Mutational analysis of a minibinder against an Anaerolineae UPF0261 domain-containing protein

The target is a UPF0261 domain-containing protein from Anaerolineae.

Target sequence: MEELAQQGLFIGVIDFTTDELADELVGGFHNGGPDRLRVVGRLGLPQVVVPGCIDFTVHGPPHEVPDNLRGRPIYTHNPVFTLVRTLKPEMAELGRRFAERLNEASGPLKIVYPTQGLSIPSFSPTESHPQGGVFWDPEADAAFMTELRANLRPDVPILEYPRHVNDPEFGVEVAELFLKMIEI

Starting binder sequence: MKIILEIKEGDNTSLIEIYLDEKGTLIVDITFKGKINKKVLKDVLKFAHKQTGKFSLIVYIKFEKKDS

Predicted starting complex, target first:
């Protein structure tokens, strides 16, 4: 990413899921490094950012989940990877970290929030799942949004879409928003 | 492993490269040569979106002017 952006070939970025920040904070597999969410903005490039997949950390098989995360909601993605729900205090800190990094943006920036779920195991209640998906936790997700709004520059739009992050229509709507933002 | 798709419409080309980087992020690099193909971008987001919800996904959009 950084190398290609520095060559001046980019017209913009759609940053669709940002799990690395949750992993870095809580102790999952990934880390995005200190420049995650900062580089595109520092280059003044247009970006649409979606905080998808911040509601979990990624780990190996279930026996490899750290002891300090035991008791949290878990979702078995496949035999190799286990997802663990990030909790309300961590979601609040992620909101602050998103704002801190995205506030460095010198170009067009929009944040899009899918209100019906941030990940496969997080979805709003249905008849067959009256409490929603195993990671559905509107108080934790609200803590992220509260801290994001409190710390983000007031000129950066936050757009709430009544979609799940994995809805095919959501992906298309995000693409349309990006195209409109770069109006050619 | 990298997936490479090339879509040509007249003098315009859309190059789509999909891969996992060394940090496990799913990268979709889209390069439009000549003209931005709005349908290609929407289709990529529809397809790449179906792969999301597990790992990070970043879509880079690039444009190259055609030589006269």
């Amino acid at each position: 990413m950084e190398e290609l952006a520095q060559q001046g070939l980019f017209i913009g970025v759609i940053d669709f899921t940002t799990d690395e920040l949750a992993d870095e904070l809580v102790g999952g597999f990934h880390n995005g490094g200190p420049d995650r969410l900062r580089v595109v903005g520092r280059l003044g490039l247009p970006q649409v950012v979606v905080p998808g997949c911040i509601d979990f950390t990624v780990h190996g098989p279930p026996h490899e989940v750290p002891d300090n995360l035991r008791g949290r909601p878990i979702y078995t993605h496949n035999p190799v990877f286990t997802l663990v729900r990030t909790l309300k205090p961590e979601m609040a800190e992620l909101g602050r970290r998103f704002a801190e990094r995205l506030n460095e943006a010198s170009g067009p920036l929009k944040i899009v929030y899918p209100t019906q779920g941030l990940s496969i195991p997080s979805f709003s209640p249905t008849e067959s799942h009256p409490q929603g998906g195993v990671f559905w936790d509107p108080e934790a997700d609200a803590a992220f949004m509260t801290e994001l709004r409190a710390n983000l520059r007031p000129d950066v739009p936050i757009l709430e879409y009544p979609r799940h992050v994995n809805d095919p229509e959501f992906g298309v709507e995000v693409a349309e928003l990006f195209l409109k933002m770069i109006e050619i | 492993m990298k997936i490479i798709l090339e879509i040509k419409e007249g003098d315009n080309t859309s190059l789509i490269e999909i891969y996992l980087d060394e940090k496990g992020t799913l990268i979709v690099d889209i390069t439009f040569k000549g003209k931005i193909n709005k349908k290609v971008l929407k289709d990529v987001l529809k397809f790449a979106h179906k792969q999301t919800g597990k790992f990070s996904l970043i879509v880079y959009i690039k444009f190259e002017k055609k030589d006269s």

All structures and effects on binding described here come from computation, and none has been measured.

The first candidate makes H49Y and Y60I in the starting binder, the initial working design. Helical His49 touches target Phe16 and hydrogen-bonds to the Asn166 backbone, while Tyr60, on the binder's fourth strand, covers target Met1, Phe10 and Val13. After these mutations, the binder is predicted to hold the target far more loosely. Tyr49 reaches target Val165 but loses the hydrogen bond, and Ile60 gives up target Val13. Neither loss can be singled out as the cause.

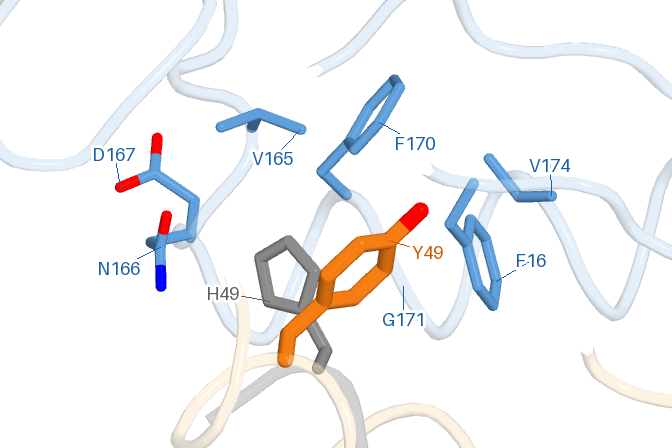
H49Y, with the old side chain in gray, the new one in orange and target residues, including Phe16, Val165 and Asn166, in blue. Throughout, dashed lines are the polar contacts of just the one model drawn; only those that persist from model to model count as bonds in the text.

T52M and G53N alter the loop after the helix. Binder Thr52 touches target Phe16 and hydrogen-bonds to Asn166, while Gly53 grazes target Phe56 and Ile120. Applied to the working design, the pair strongly disfavors predicted binding. Met52 keeps the Phe16 contact without the hydrogen bond, and the helix loses some packing, suggesting that the bulkier loop disturbs its seating.

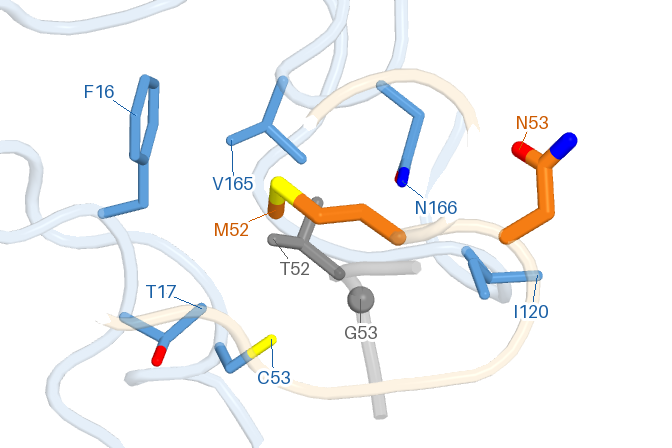
T52M and G53N beside target Phe16, Ile120 and Asn166.

F55E and I61V replace a loop phenylalanine resting on target His30 and a strand isoleucine contacting target Ile11, Val13, Ile14 and Phe178. Swapping them in is expected to leave a weaker binder. Their backbone hydrogen bonds persist, but Glu55 loses target His30 and Val61 loses target Val13 and Ile14. Reduced packing or the new charge may be responsible.

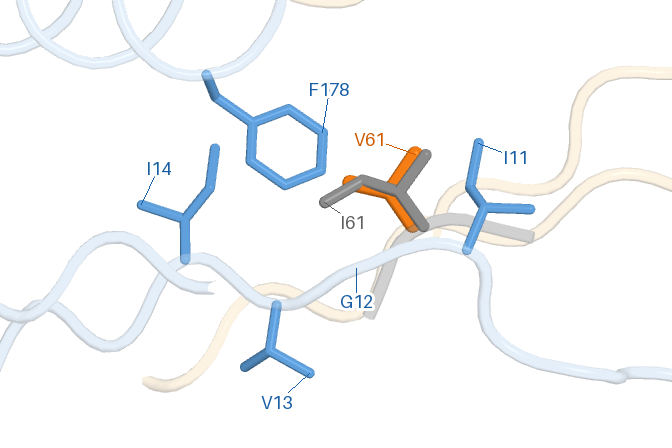
I61V among target Ile11, Val13, Ile14 and Phe178.

The next candidate carries K54I and K62L. Loop residue Lys54 only brushes target Phe56, Val58 and His77, and strand residue Lys62 lies against target Leu9 and Phe10. After the change, the modelled binder holds on more tightly, and it becomes the working design. Ile54 settles against target Val58, His77, Phe81 and Leu83, while Leu62 meets target Leu4 and Phe10. The largely nonpolar patch around Phe81 plausibly suits isoleucine better than lysine, although neither mutation is tested alone.

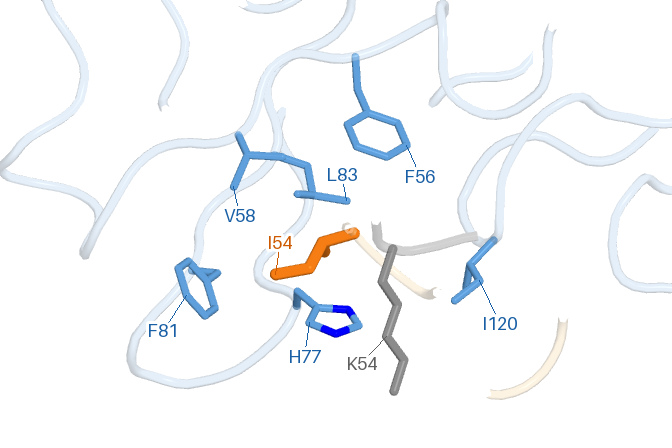
K54I with target Val58, His77, Phe81 and Leu83.

I54T places a smaller, polar residue at that patch, and K65R changes a binder lysine with no persistent target contact. Together they are computed to be binding-neutral and are not retained. Neither new residue steadily engages the target, but binder Phe55 now meets target Asp19, Val58 and Phe81, which may compensate for the missing isoleucine.

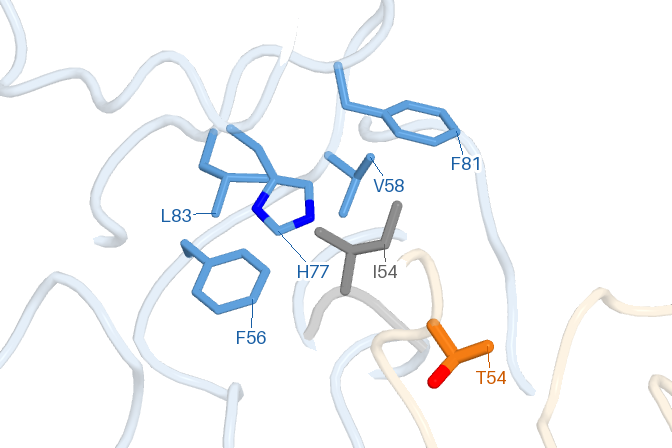
I54T facing target Val58, His77, Phe81 and Leu83.

S56D is paired with I61V. Binder Ser56 hydrogen-bonds to the backbone of target Thr17, Asp19 and Glu20 and to the Glu20 side chain; Ile61 occupies its nonpolar site by target Ile11. The swap is predicted to leave an equally good binder, so the working design stands. Asp56 retains hydrogen bonding and forms a salt bridge with target Arg36, perhaps offset by repulsion from Asp19 and Glu20. Val61 again loses target Val13 and Ile14.

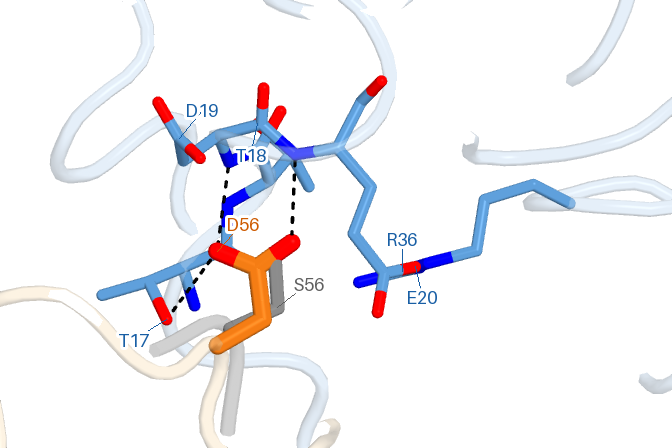
S56D near target Thr17, Asp19, Glu20 and Arg36.

I54K and I58T remove the isoleucines contacting the target's Phe81 patch and Arg36, respectively. With both changes, the predicted hold on the target is far looser. No reliable bound arrangement emerges, so contacts cannot explain the result.

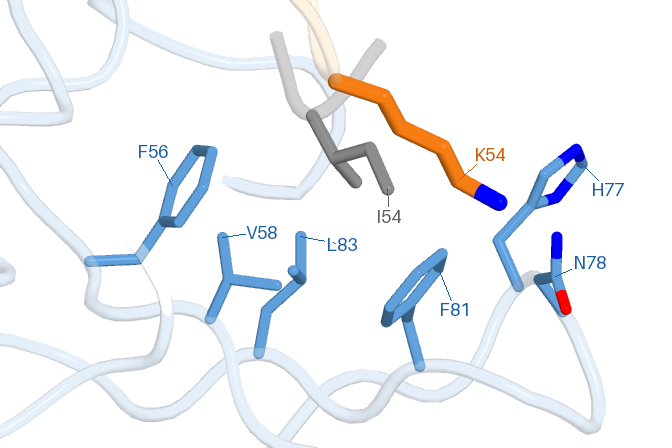
I54K alongside target Val58, His77, Phe81 and Leu83.

I58Q and V59T add polarity to the fourth strand, where Ile58 leans on target Arg36 and Val59 pairs backbone to backbone with target Ile14. In the model, these mutations greatly disfavor binding. Thr59 loses the pairing, the Gln58 backbone bonds to target Thr17, and binder Ser56 loses bonds to the target backbone. The strand appears to have slipped.

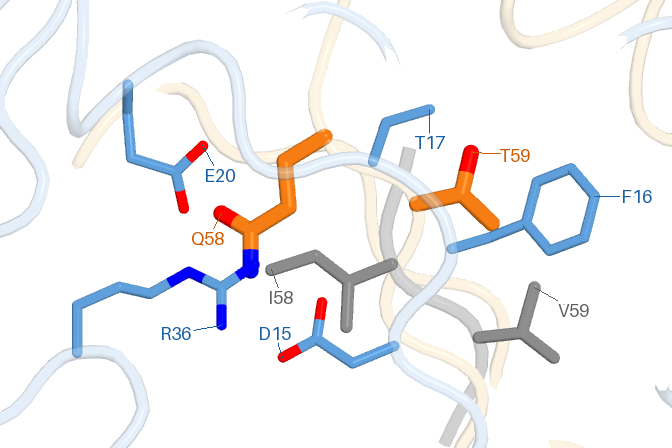
I58Q and V59T near target Asp15, Phe16, Thr17 and Arg36, with the old binder superposed on the new pose.

I54P and F55E change the isoleucine on the target's Phe81 patch and its neighbor, whose backbone bonds to target Thr17. Introducing them is expected to give a much weaker binder. Pro54 touches target Phe56 and Leu83, while Glu55 trades its Thr17 bond for one to target Asn78 and rests on Phe81. Binder Ser56 also loses its Thr17 bond, suggesting an unfavorably reshaped loop.

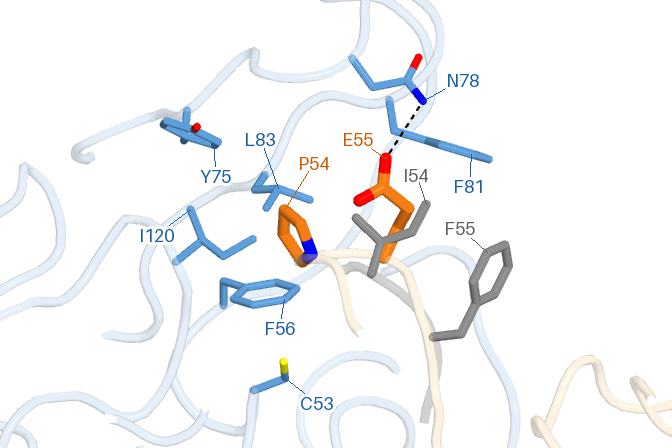
I54P and F55E with target Phe56, Asn78, Phe81 and Leu83.

F55W and I61F enlarge the loop residue bonded to target Thr17 and the strand residue seated against target Ile11, Val13, Ile14 and Phe178. Afterward, the binder is predicted to hold on far more loosely than the working design. It cannot be placed on the target with confidence, so crowding by the larger rings is only a conjecture.

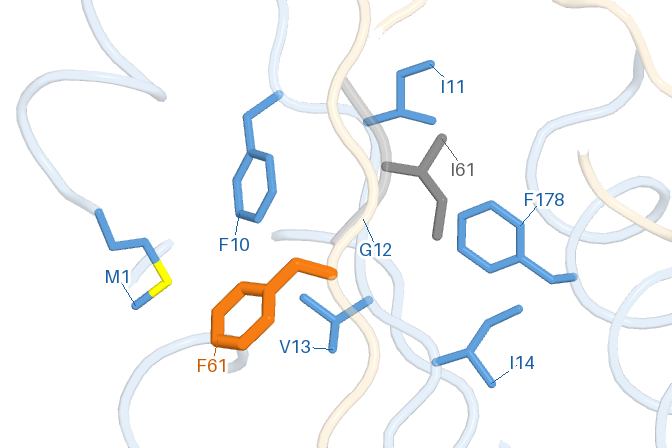
I61F near target Ile11, Val13, Ile14 and Phe178, with the variant superposed on the earlier design's pose.

K46Y and L57S follow. Helical Lys46 contacts target Pro168 and Val172, while Leu57 pairs with the backbone of target Phe16 and Thr17 and lies against Phe16. Applied together, they strongly disfavor computed binding. Tyr46 keeps only Pro168, and Ser57 bonds to target Glu20 but loses both the strand pairing and the Phe16 contact. A nonpolar side chain at binder position 57 probably helps seat the strand.

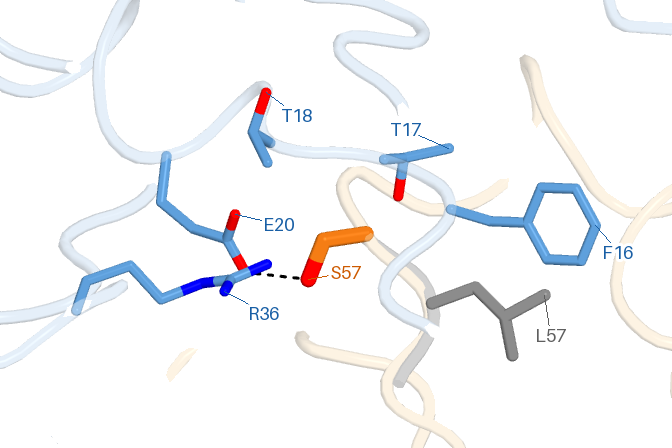
L57S beside target Phe16, Thr17 and Glu20.

L62K and F63K alter the end of the strand. Leu62 touches target Leu4 and Phe10, and Phe63 touches target Ile11 while pairing with the Leu9 backbone. Swapping in the lysines yields a stronger predicted binder, which becomes the working design. Lys62 returns to target Leu9 and Phe10, and Lys63 preserves the phenylalanine's contacts. Binder Leu41 and Ile61 gain contact with target Phe178 and Gly12, respectively. Lysine's hydrocarbon stem may supply enough packing here while its charge stays in solvent.

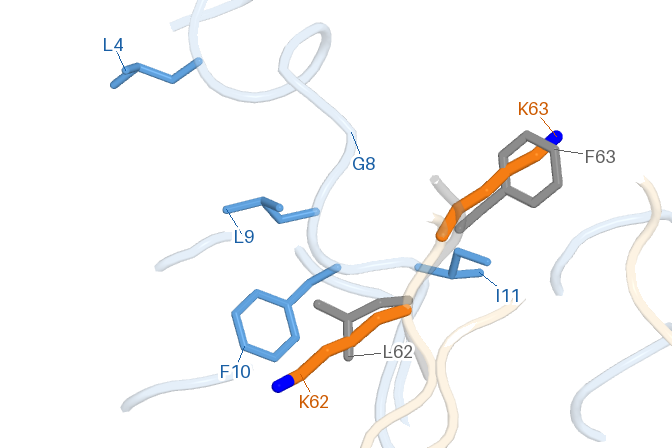
L62K and F63K with target Leu4, Leu9, Phe10 and Ile11.

S56L and Y60L replace the serine bonded to target Thr17, Asp19 and Glu20 and the tyrosine lying on target Phe10 and Val13. After these mutations, the modelled grip is much looser. Leu60 keeps the same partners, whereas Leu56 touches target Asp19, Glu20 and His30 without hydrogen bonding, and binder Ile54 loses target Phe81 and Leu83. Covering a polar site with a nonpolar side chain is a likely cost.

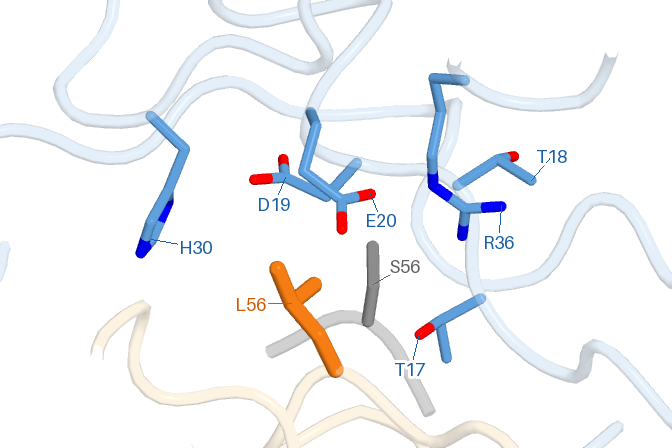
S56L near target Thr17, Asp19, Glu20 and His30.

L45E and L57M change two leucines that contact target Phe16; helical Leu45 also touches target Ile14, Gly171 and Ala175. Applied to the working design, the pair is predicted to disfavor binding. Met57 reproduces the leucine's interactions, but Glu45 loses Phe16 and puts a carboxylate on a nonpolar surface, making it the more probable cause.

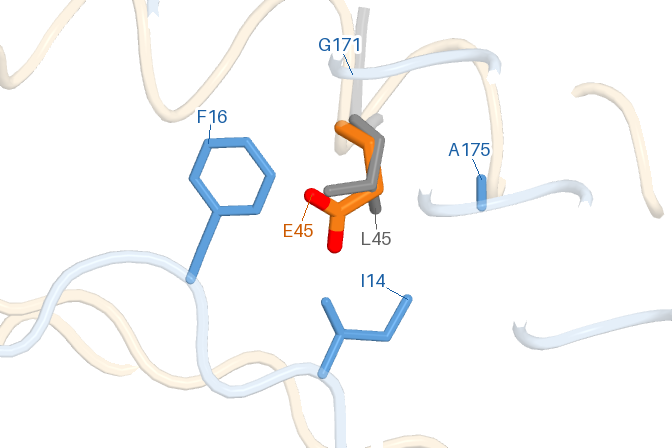
L45E against target Ile14, Phe16, Gly171 and Ala175.

Y60I and I61V shrink adjacent strand residues that both touch target Val13, along with target Phe10 and Ile11, respectively. The swap is expected to leave a comparable binder and is not carried forward. Ile60 contacts target Met1, Leu4 and Phe10, and Val61 keeps target Ile11, Phe178 and its backbone pairing. These interactions apparently suffice despite the loss of Val13.

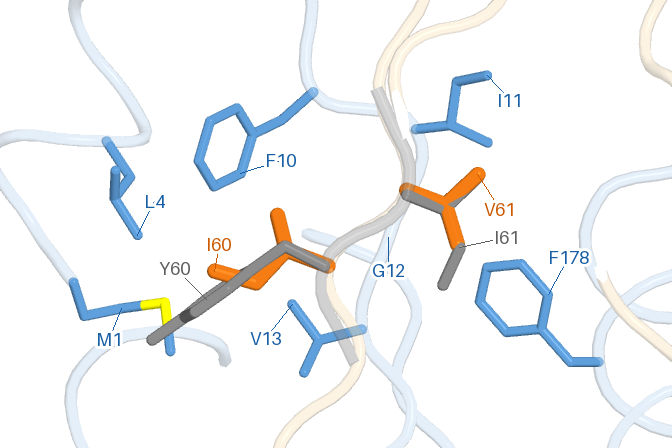
Y60I and I61V with target Phe10, Ile11, Val13 and Phe178.

E6I changes a first-strand residue with no lasting target contact, and H49Y replaces the histidine that now touches target Phe16 and Asn166 and bonds to the Asp167 backbone. With both, the binder is predicted to hold on about as tightly as the working design, which is kept. Ile6 remains unengaged, and Tyr49 contacts target Phe16, Thr17, Val165 and Asn166, possibly offsetting the lost bond. Since H49Y and Y60I each appear in a neutral candidate, their earlier penalty may depend on their combination or the surrounding sequence.

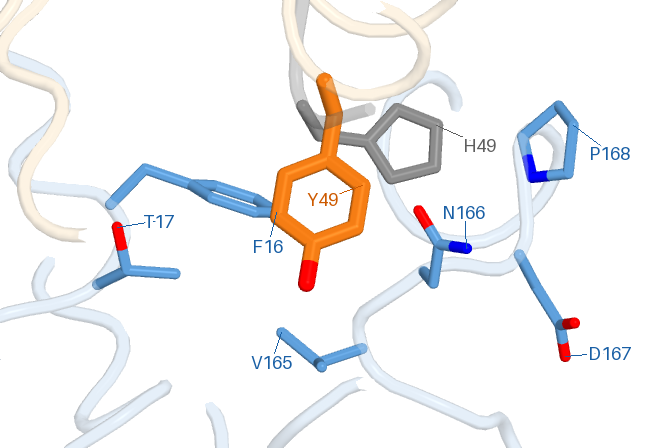
H49Y beside target Phe16, Thr17, Val165 and Asn166.

I54S and I61L replace the isoleucine on target His77, Phe81 and Leu83 and the one spanning target Ile11 to Ile14 and Phe178. The pair is binding-neutral in the model and is not adopted. Ser54 disengages while binder Phe55 picks up target Val58, echoing the possible compensation seen with threonine. Leu61 keeps the backbone pairing and its contacts with target Ile11 and Phe178.

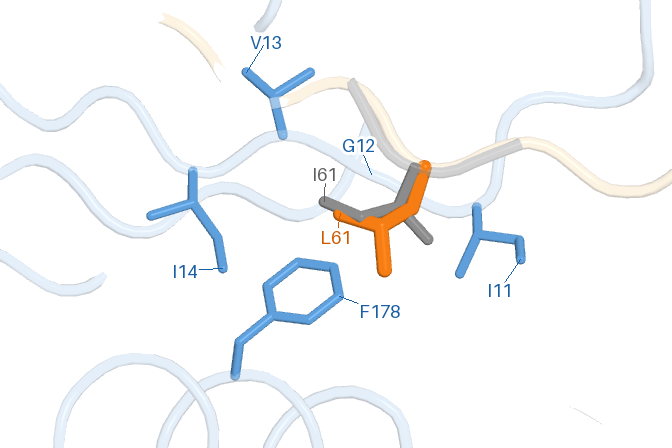
I61L among target Ile11, Val13, Ile14 and Phe178.

The best design overall is the L62K and F63K candidate. Because position 62 has reverted to lysine, it differs from the start only by K54I and F63K. It is predicted to bind far better than the starting binder, with a confidently modelled interface.

Final binder sequence: MKIILEIKEGDNTSLIEIYLDEKGTLIVDITFKGKINKKVLKDVLKFAHKQTGIFSLIVYIKKEKKDS

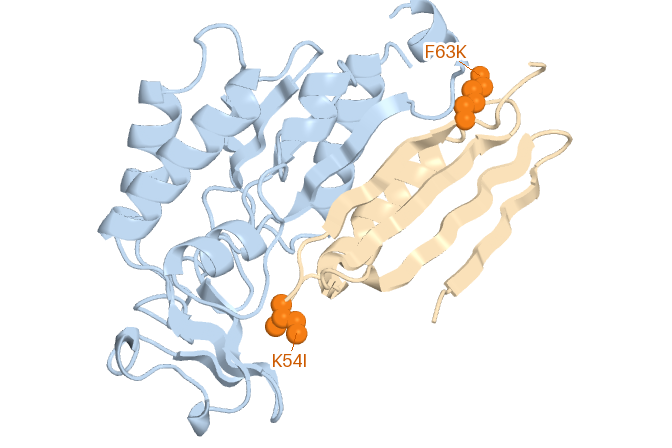
The final complex, with the target in pale blue, the binder in pale orange and the K54I and F63K side chains as orange spheres.

The predictions favor a binder whose strand, from position 57 to 63, pairs with the target backbone between Leu9 and Thr17. Nonpolar residues appear to suit binder positions 57 to 61, with isoleucine, valine or leucine accommodated at 61, while lysines serve at 62 and 63. Alongside, the binder's helix sets Leu41 and Leu45 against target Ile14 and Ala175, Lys42 in a salt bridge with target Glu176, and a ring at position 49 against target Phe16.

In the binder's loop, the favored arrangement has isoleucine at 54 on the target's Phe81 patch, phenylalanine at 55 and a small hydrogen-bonding residue at 56; serine or threonine at 54 is tolerated when Phe55 is present. Because mutations come in pairs, individual liabilities remain inferences, but the predictions argue against charge at 45 or 55, added bulk at 52 and 53, lysine or proline at 54, leucine at 56, polar residues at 57 to 59, and larger aromatic residues at 55 and 61.